Designing an antibody against adenylate kinase

The target is adenylate kinase from Lachnospiraceae, possibly a single domain of it. Its binding site spans helices and loops, mixing aromatic side chains with charged and polar ones. The binder is an antibody Fv.

Target sequence: MKQHIHIFGASGSGTTTIAQGICKKIGYQNFDSDNYFWLPTTDPFTMVRDRQECMRLIQNDFQSHNQWILSFSITGWGEMLLPLFDLVVFVYVPQDIRMERLKKREYERYGDRMLIGGDRYQKSLDFIEWASAYDLGTKNGRSLQKHEAWLKKVTCPVIRVDNRNLEESIQKVINAI

Starting design: VH: QVQLQQSGPELVRPGASVKMSCKASGYTFTDYYMHWVKQRPGQALEWIGMIFPENDLTTLNQKFRGKATLNVDKSSNTAYMQLSSLTSEDSAVYYCARDSDDDDYWGQGTTLTVSS VL: DIQMTQSPASLSASVGETVTITCRASENAYYDLTWYQQKQGKSPQLLVYNVNWLAEGVPSRFSGSGSGTQFSLKINSLQPEDFGGYFCQHTWSTPHTFGGGTKLEVK

This is the structural model for those sequences.
């Protein structure tokens, strides 16, 4: 029985949604790595939290729960957490699907602010550009190359999920627990 | 141990071309971008470009288009940079560097002197 | 292209002093800001990445700060080994431009 699960992949691959669905079905606690990496500012995703503070916060949360799922990527900042995982889930979604999902979600979040003339126009464009670089690995942060390299270091069981269908993805992960 | 070993100093004439090398060891060569950086004496570093050895995906600084060509040889874990149509402006130390998260791995540098 | 303006270009200080080096980006570089140290005749060495994260083995007297377009490197209680060159670099977009550098010299 797996107790400490890491579900990660590109932005827009649905890692948080899969994790939330599993936690709802089996009662595990869901933790989102972005809540540790970023400071909680009025304009989110703009200020990076101090590394030691990231580790302190996430370890405190891990210690308070026996069974949990960490969603999102820790590549580049949380590699020391690797020994804690019992199961690793790598989610890959084709770029065109992933980018469609991200553009829709960005508009749902910001509306007309992300359009030409809006105060979020450039930031949303920059985010979409950043996310589109995942498969080619041309920007800092998450990339397919870094995730595949990181997976070579994992010693616990690894499963791969394509997340074309959310319920199938959730069940596939539950069957591995 | 990650190590990047660059080729030795070059003395060349204006108008010529030069090809320098960066041999990688201690890691999976095809998993990381290789970057190239120029530094003229007493001046700032300039990013030339990067290449991903797995598929030869190359991105160059616009300033170096037509000047620099990046290649790799996966069988020898070696990255190459060719500089063409050399002028005195190309006299510099050239570094290769592996794409770094929380570690840096730089070659020792190759000194290029372009002298008439 | 994002241009990095680094200041000061040179700085004289004594052992034990605290110094601050700054970089300003012409456009938002978000958190993709790196600091290097370079001793004369040597390759650059990573000091700080992601604005404020110290590289392995870097003493805690080094600290980075900033966001967006303004960034700083602070060195508390300078040691003899801290004298040399310092460079910032952004990696948000290509080209990955460097600042002009700061030469830190003993007074």
């Amino acid at each position: 029985m797996k107790q400490h699960i890491h579900i990660f992949g590109a932005s827009g691959s649905g890692t948080t949604t899969i994790a939330q669905g599993i936690c709802k079905k089996i009662g595990y606690q869901n933790f989102d790595s972005d809540n540790y990496f970023w400071l909680p500012t009025t304009d989110p995703f703009t200020m990076v939290r101090d590394r030691q503070e990231c580790m302190r916060l996430i370890q405190n949360d891990f210690q308070s729960h026996n069974q949990w799922i960490l969603s999102f990527s820790i590549t580049g900042w949380g590699e020391m957490l690797l020994p804690l995982f019992d199961l690793v889930v790598f989610v890959y979604v084709p770029q065109d699907i992933r980018m469609e999902r991200l553009k829709k979600r960005e508009y749902e979040r910001y509306g007309d602010r992300m359009l030409i003339g809006g105060d979020r126009y450039q930031k949303s464009l920059d985010f979409i550009e950043w996310a589109s670089a995942y498969d080619l690995g041309t920007k800092n942060g998450r990339s397919l190359q870094k995730h595949e390299a990181w997976l070579k270091k994992v010693t616990c069981p690894v499963i791969r999920v394509d997340n074309r269908n959310l319920e199938e993805s959730i069940q596939k992960v539950i069957n591995a627990i | 141990q990650v190590q990047l070993q660059q080729s030795g100093p070059e003395l060349v004439r204006p108008g010529a071309s030069v090809k320098m090398s960066c041999k990688a060891s201690g890691y999976t060569f095809t998993d990381y971008y290789m970057h190239w950086v120029k530094q003229r004496p007493g001046q700032a570093l300039e990013w030339i470009g990067m290449i991903f050895p797995e598929n030869d995906l190359t991105t160059l600084n616009q300033k170096f288009r037509g000047k620099a060509t990046l290649n790799v040889d996966k069988s020898s874990n070696t990255a190459y940079m060719q500089l063409s149509s050399l002028t005195s402006e190309d006299s510099a130390v050239y570094y290769c560097a592996r794409d770094s998260d929380d570690d840096d791995y730089w070659g020792q540098g190759t000194t290029l002197t372009v002298s008439s | 292209d994002i241009q990095m303006t680094q200041s000061p270009a040179s700085l004289s200080a004594s052992v034990g002093e605290t110094v601050t080096i700054t970089c300003r980006a012409s456009e938002n570089a978000y958190y993709d800001l790196t600091w290097y140290q370079q001793k004369q005749g040597k390759s650059p060495q990573l000091l700080v990445y992601n604005v404020n994260w110290l590289a392995e083995g870097v003493p805690s007297r080094f600290s980075g700060s900033g966001s967006g377009t303004q960034f700083s490197l602070k060195i508390n209680s300078l040691q003899p080994e801290d004298f040399g060159g310092y460079f910032c670099q952004h990696t948000w977009s290509t080209p990955h431009t460097f600042g002009g550098g700061t030469k830190l010299e003993v007074k």

All structures and binding effects here are inferred by computation, not observed. Numbering runs sequentially along each chain. Binder residues are labelled heavy or light, and all others belong to the target. Each step is compared with the current lead, initially the starting design.

Q: What does heavy L57V do?

A: The modelled interface deteriorates. Heavy Leu57, in CDR-H2, rests against target Leu136. Valine is shorter and may not reach as well, but the variant has no reliable placement on the target, so its contacts cannot be checked.

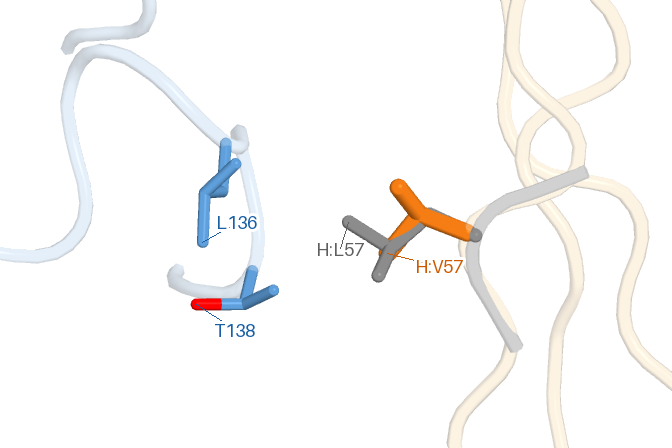
Heavy L57V is overlaid on the earlier pose near Leu136 and Thr138, with the old side chain gray, the new one orange and target residues blue. Each close-up shows one of several predicted models, with close polar atoms joined by dashes; the text goes by what most predictions agree on, which may be fewer bonds.

Q: How does heavy D31Y fare?

A: It is expected to reduce affinity. Heavy Asp31, in CDR-H1, lies against Ala149 and forms a salt bridge with Lys152. Tyrosine removes the charge and adds bulk. Either could matter, as the variant's position is unresolved.

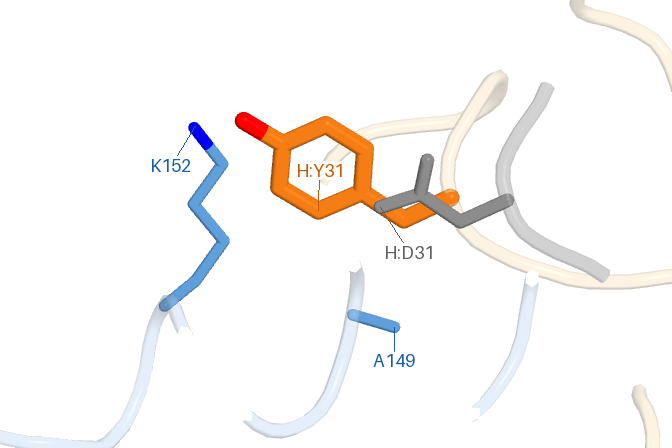
Heavy D31Y is shown with target Ala149 and Lys152.

Q: What follows from light W92H?

A: A predicted loss. Light Trp92, in CDR-L3, sits against target Trp130. The smaller, more polar histidine probably makes a poorer partner for that large ring, though no dependable binding arrangement emerges.

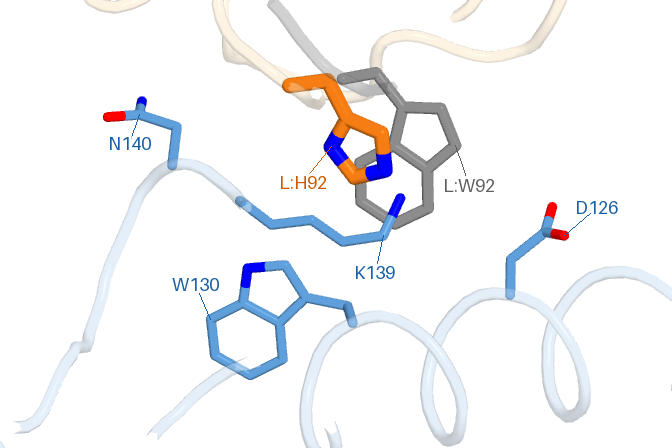
Light W92H is shown with target Asp126, Trp130, Lys139 and Asn140.

Q: What happens with heavy D31N and light T94N together?

A: The variant is predicted to bind more weakly. Heavy Asn31 keeps aspartate's shape without the charge that pairs with Lys152, while light Thr94, in CDR-L3, has no lasting contact to lose. The complex is too uncertain to assign blame.

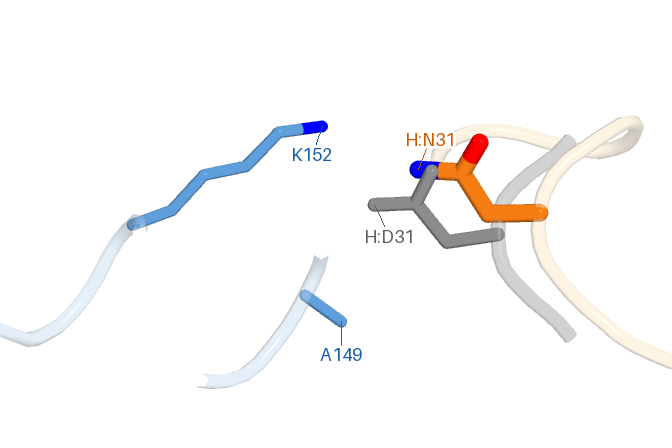
Heavy D31N is shown with target Ala149 and Lys152.

Q: And heavy D31G with light N50L?

A: The modelled interface deteriorates. Glycine removes the side chain that meets Ala149 and Lys152. Light Asn50, in CDR-L2, only grazes Phe37, and leucine might suit that ring, but the pair gives no trustworthy pose and their effects cannot be separated.

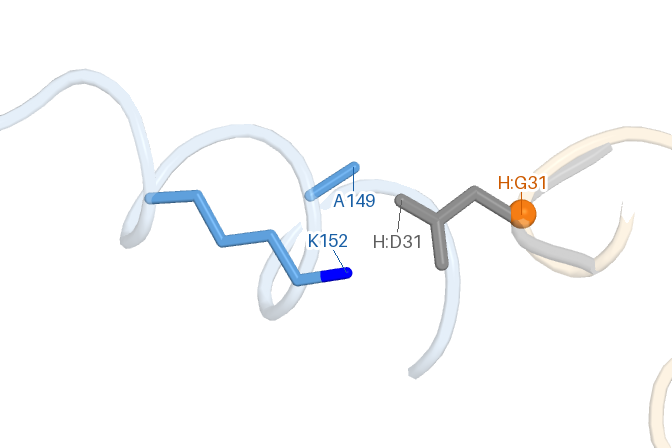
Heavy D31G is overlaid on the earlier pose near target Ala149 and Lys152.

Q: What is the effect of light N52E?

A: Affinity is expected to fall. Light Asn52, in CDR-L2, just brushes Val48. Glutamate brings negative charge near target Asp50, which could be unfavorable, but the variant is not placed well enough to tell.

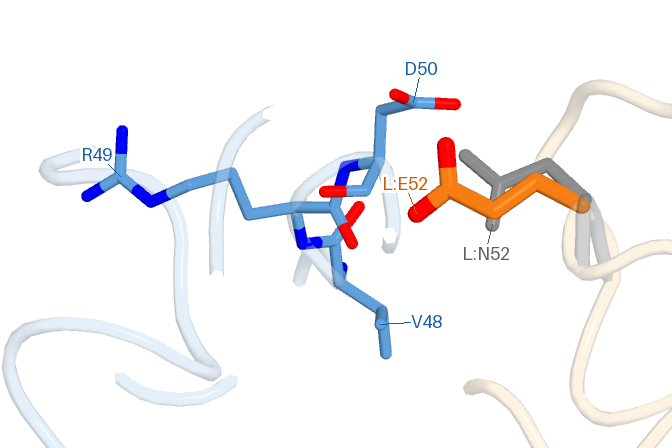
Light N52E is overlaid on the earlier pose near target Val48, Arg49 and Asp50.

Q: How does heavy M50S compare?

A: It is a predicted loss, with no settled pose. Heavy Met50, in CDR-H2, makes only glancing contact with Thr138, which explains little. The much smaller serine may leave neighboring antibody side chains less supported.

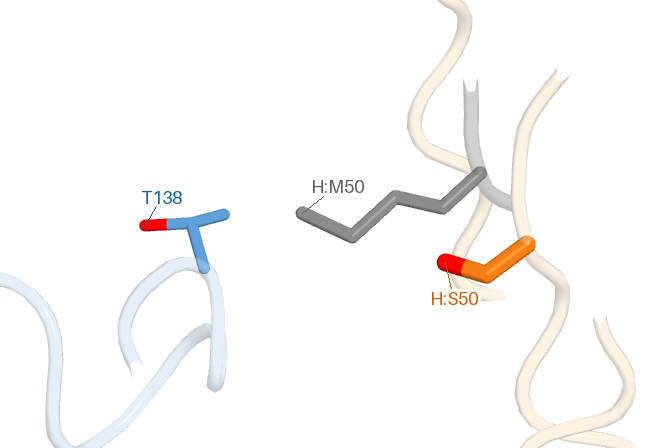
Heavy M50S is shown with target Thr138.

Q: What comes of heavy F52L plus light W53Y?

A: Weaker binding is predicted. Heavy Phe52, in CDR-H2, lies against Gln145. Light Trp53, in CDR-L2, nestles among Phe37, Val48, Arg51 and Trp77 and hydrogen-bonds to the Arg49 backbone. Both replacements are smaller and may cover these surfaces less well, but the new contacts are unknown and neither change can be singled out.

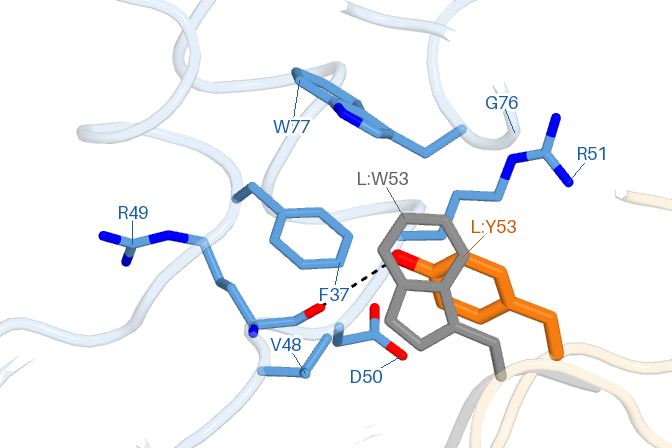
Light W53Y is shown with target Phe37, Val48, Arg49, Arg51 and Trp77.

Q: What about heavy D31E with heavy D102E?

A: The pair is expected to reduce affinity. Heavy Asp31 forms a salt bridge with Lys152, and heavy Asp102, in CDR-H3, forms one with Arg51. Glutamate keeps each charge but extends its reach, so geometry may matter, although no credible pose confirms this.

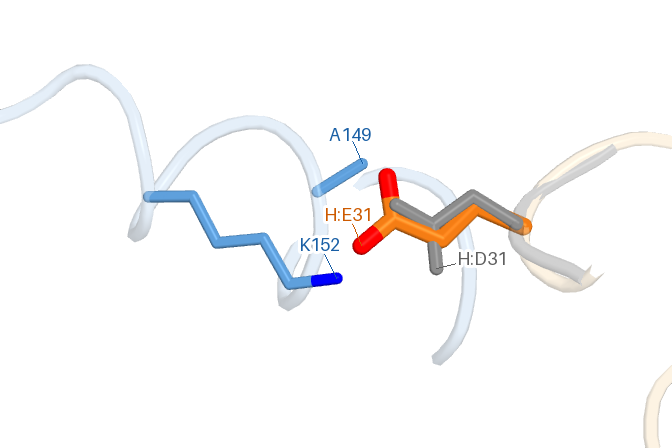
Heavy D31E is overlaid on the earlier pose near target Ala149 and Lys152.

Q: How do heavy F52Y and light Y49R perform?

A: The modelled interface deteriorates, and the placement is uncertain. Heavy Tyr52 adds a hydroxyl to the ring beside Gln145. Light Tyr49, a framework residue, hydrogen-bonds to Arg51, and an arginine there could repel that partner. Either change may be responsible, and the starting design remains the current lead.

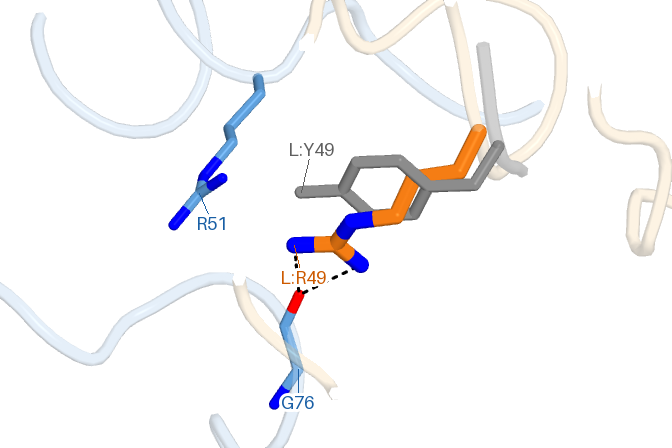
Light Y49R is shown with target Arg51 and Gly76.

Q: What do light A29V and light T94N do together?

A: They give a predicted gain and are both carried forward. Neither position, in CDR-L1 and CDR-L3 respectively, touches the target consistently before or after, so contacts do not explain the result. An effect on loop shape is possible. Light T94N also appeared in a losing pair, and neither change is tested alone.

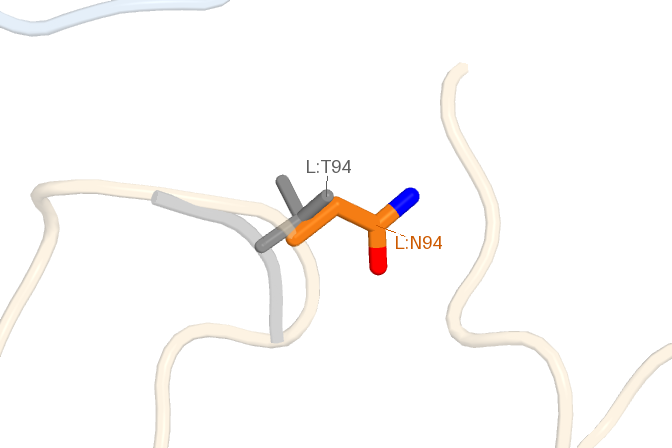
Light T94N is shown with no target residue close enough to draw.

Q: What happens with heavy D102Y and light Y31A?

A: The modelled interface improves, and this becomes the current lead. Heavy Asp102, by now scarcely touching Arg51, gives way to a tyrosine lying against Glu79, where a neutral ring plausibly fits better than another acid. Light Ala31, in CDR-L1, keeps tyrosine's contacts with Phe37 and Trp38 but gives up Val48.

Elsewhere, heavy Tyr32 gains a hydrogen bond to Lys153 and heavy Glu54 a salt bridge to Lys152. Heavy Tyr33 trades Leu136 and Gly137 for Lys146, and heavy Met50 leaves Thr138. The fit appears to shift, and the credit belongs to the pair.

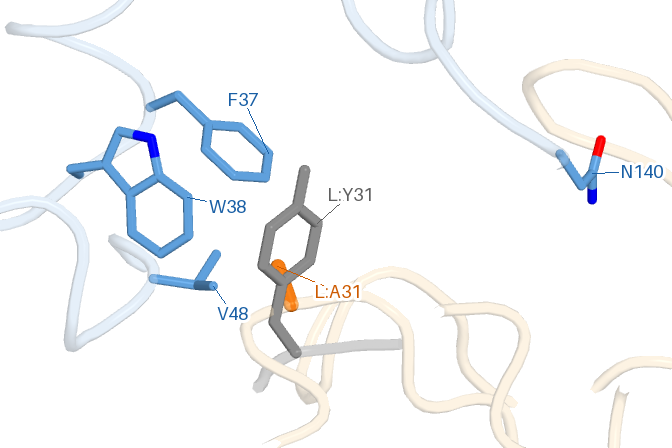
Light Y31A is shown with target Phe37, Trp38, Val48 and Asn140.

Q: What does heavy L57V do on this background?

A: It is expected to enhance affinity and is kept. Heavy Leu57 now presses on Gly137 and Gln145, whereas valine only skims Leu136 and Gly137, and the heavy Glu54 salt bridge disappears. Reduced contact does not explain a gain. Since the same change was a predicted loss earlier, the preferred size here seems to depend on the surrounding fit.

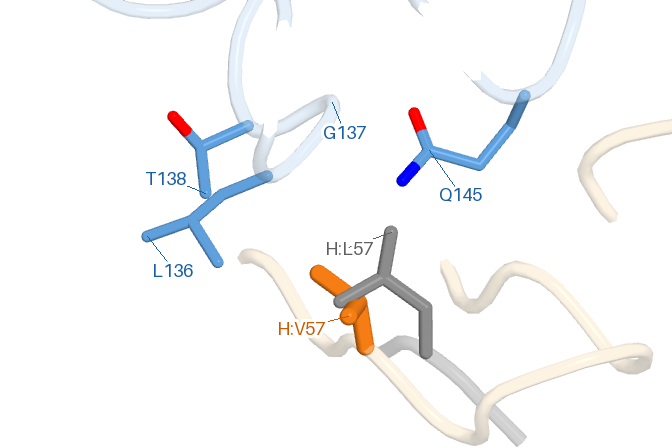
Heavy L57V is shown with target Leu136, Gly137, Thr138 and Gln145.

Q: What results from heavy D31N with heavy Y102P?

A: Predicted binding is about the same, so the current lead stays. Heavy Asn31 loses the salt bridge and hardly reaches Ala149 or Lys152, while heavy Pro102 gives up Gly76 and Glu79. Light Tyr30 leaves Asp126, and heavy Asp101 leaves Gly76 and comes near the like-charged Glu79. In possible compensation, heavy Glu54 pairs with Lys152 and light Asn50 hydrogen-bonds to the Gly76 backbone.

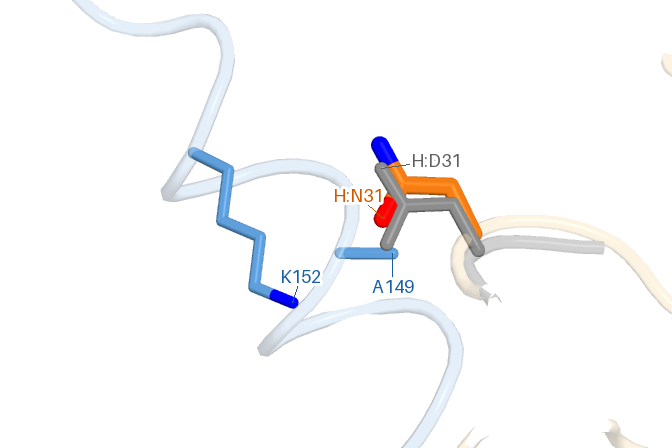
Heavy D31N is shown with target Ala149 and Lys152.

Q: How does light T91L fare?

A: The modelled interface holds level, and the change is not kept. Light Thr91, in CDR-L3, touches and hydrogen-bonds to Asn140. Leucine keeps the touch but has no hydroxyl, and light Asp32 gains a hydrogen bond to Asn140, perhaps standing in. Contacts from light Val51 to Val48, light Trp53 to Met55 and light His96 to Asn140 also lapse.

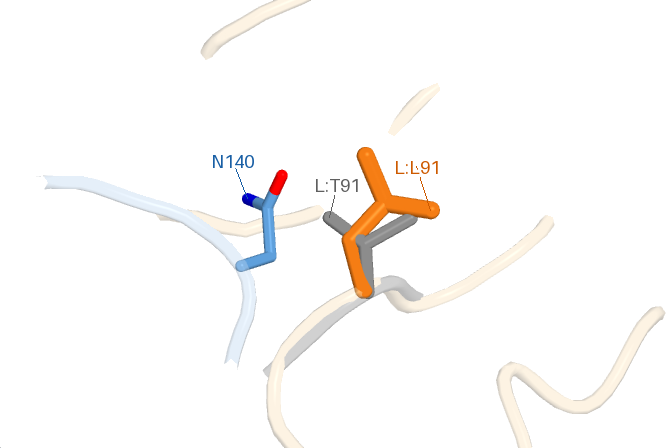
Light T91L is shown with target Asn140.

Q: What is the effect of light S93Q?

A: Expected affinity hardly moves, leaving the current lead in place. Light Ser93, in CDR-L3, brushes Lys139, and the longer glutamine finds no steady partner. Light Tyr30 and light Trp92 lose Asp126, while heavy Glu54 pairs with Lys152 and heavy Thr59 meets Thr138. These shifts may cancel.

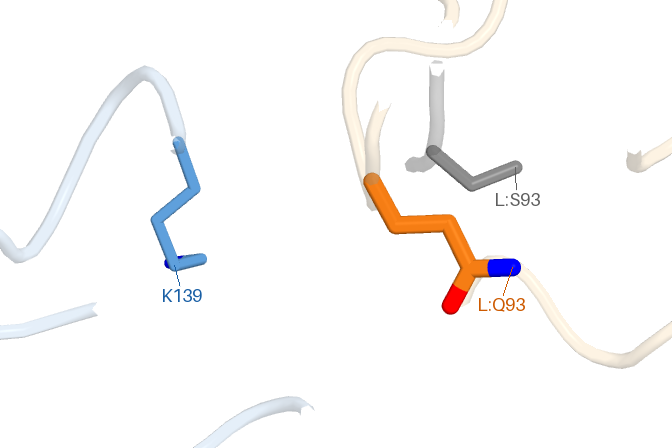
Light S93Q is shown with target Lys139.

Q: What does heavy F52L do alone?

A: The variant is predicted to bind more weakly and is dropped. Leucine still touches Gln145, but a flat ring may cover it better. Heavy Tyr33 gains contact with Gly137, while light Val51 loses Val48 and light His96 loses Asn140, suggesting a wider disturbance.

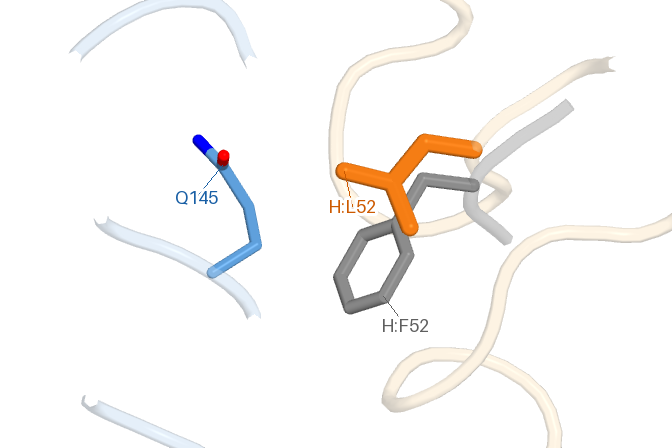
Heavy F52L is shown with target Gln145.

The best design overall carries heavy L57V and D102Y with light A29V, Y31A and T94N. It is predicted to be far better than the start, although its modelled interface is only moderately certain.

Final design: VH: QVQLQQSGPELVRPGASVKMSCKASGYTFTDYYMHWVKQRPGQALEWIGMIFPENDVTTLNQKFRGKATLNVDKSSNTAYMQLSSLTSEDSAVYYCARDSDYDDYWGQGTTLTVSS VL: DIQMTQSPASLSASVGETVTITCRASENVYADLTWYQQKQGKSPQLLVYNVNWLAEGVPSRFSGSGSGTQFSLKINSLQPEDFGGYFCQHTWSNPHTFGGGTKLEVK

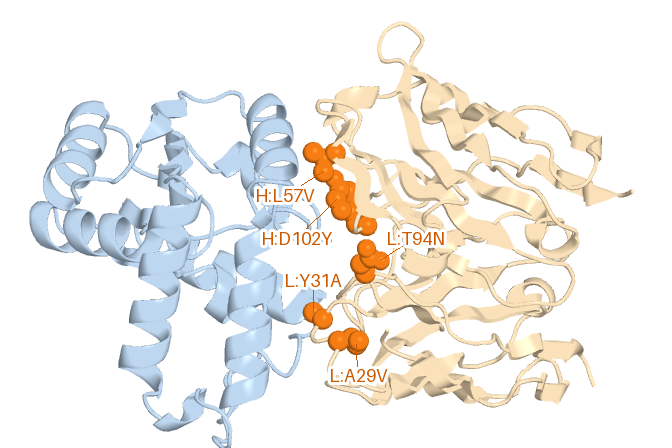
The whole final complex shows the target in pale blue, the binder in pale orange and side chains that differ from the start as orange spheres.

The predictions favor large aromatics at the main packing sites. Light Trp53 covers Phe37, Val48, Arg51, Cys54, Met55 and Trp77 and hydrogen-bonds to the Arg49 backbone, though it is never changed alone. Light Trp92 meets Asp126 and Trp130, and heavy Phe52 meets Gln145. Avoid histidine in place of the former and leucine in place of the latter.

The target's lysines appear to suit acids: heavy Asp99 and Asp101 for Lys146, and heavy Asp31 for Lys152, where heavy Glu54 may substitute. Asn140 takes a polar partner, either light Thr91 or light Asp32. The models also favor neutral heavy Tyr102 beside Gly76 and Glu79 together with small light Ala31 against Phe37 and Trp38, and valine at heavy 57 only on the later background.

Glutamate at light 52 and serine at heavy 50 are best avoided, though both were tried only on the starting design. A predicted loss on one background need not hold on another.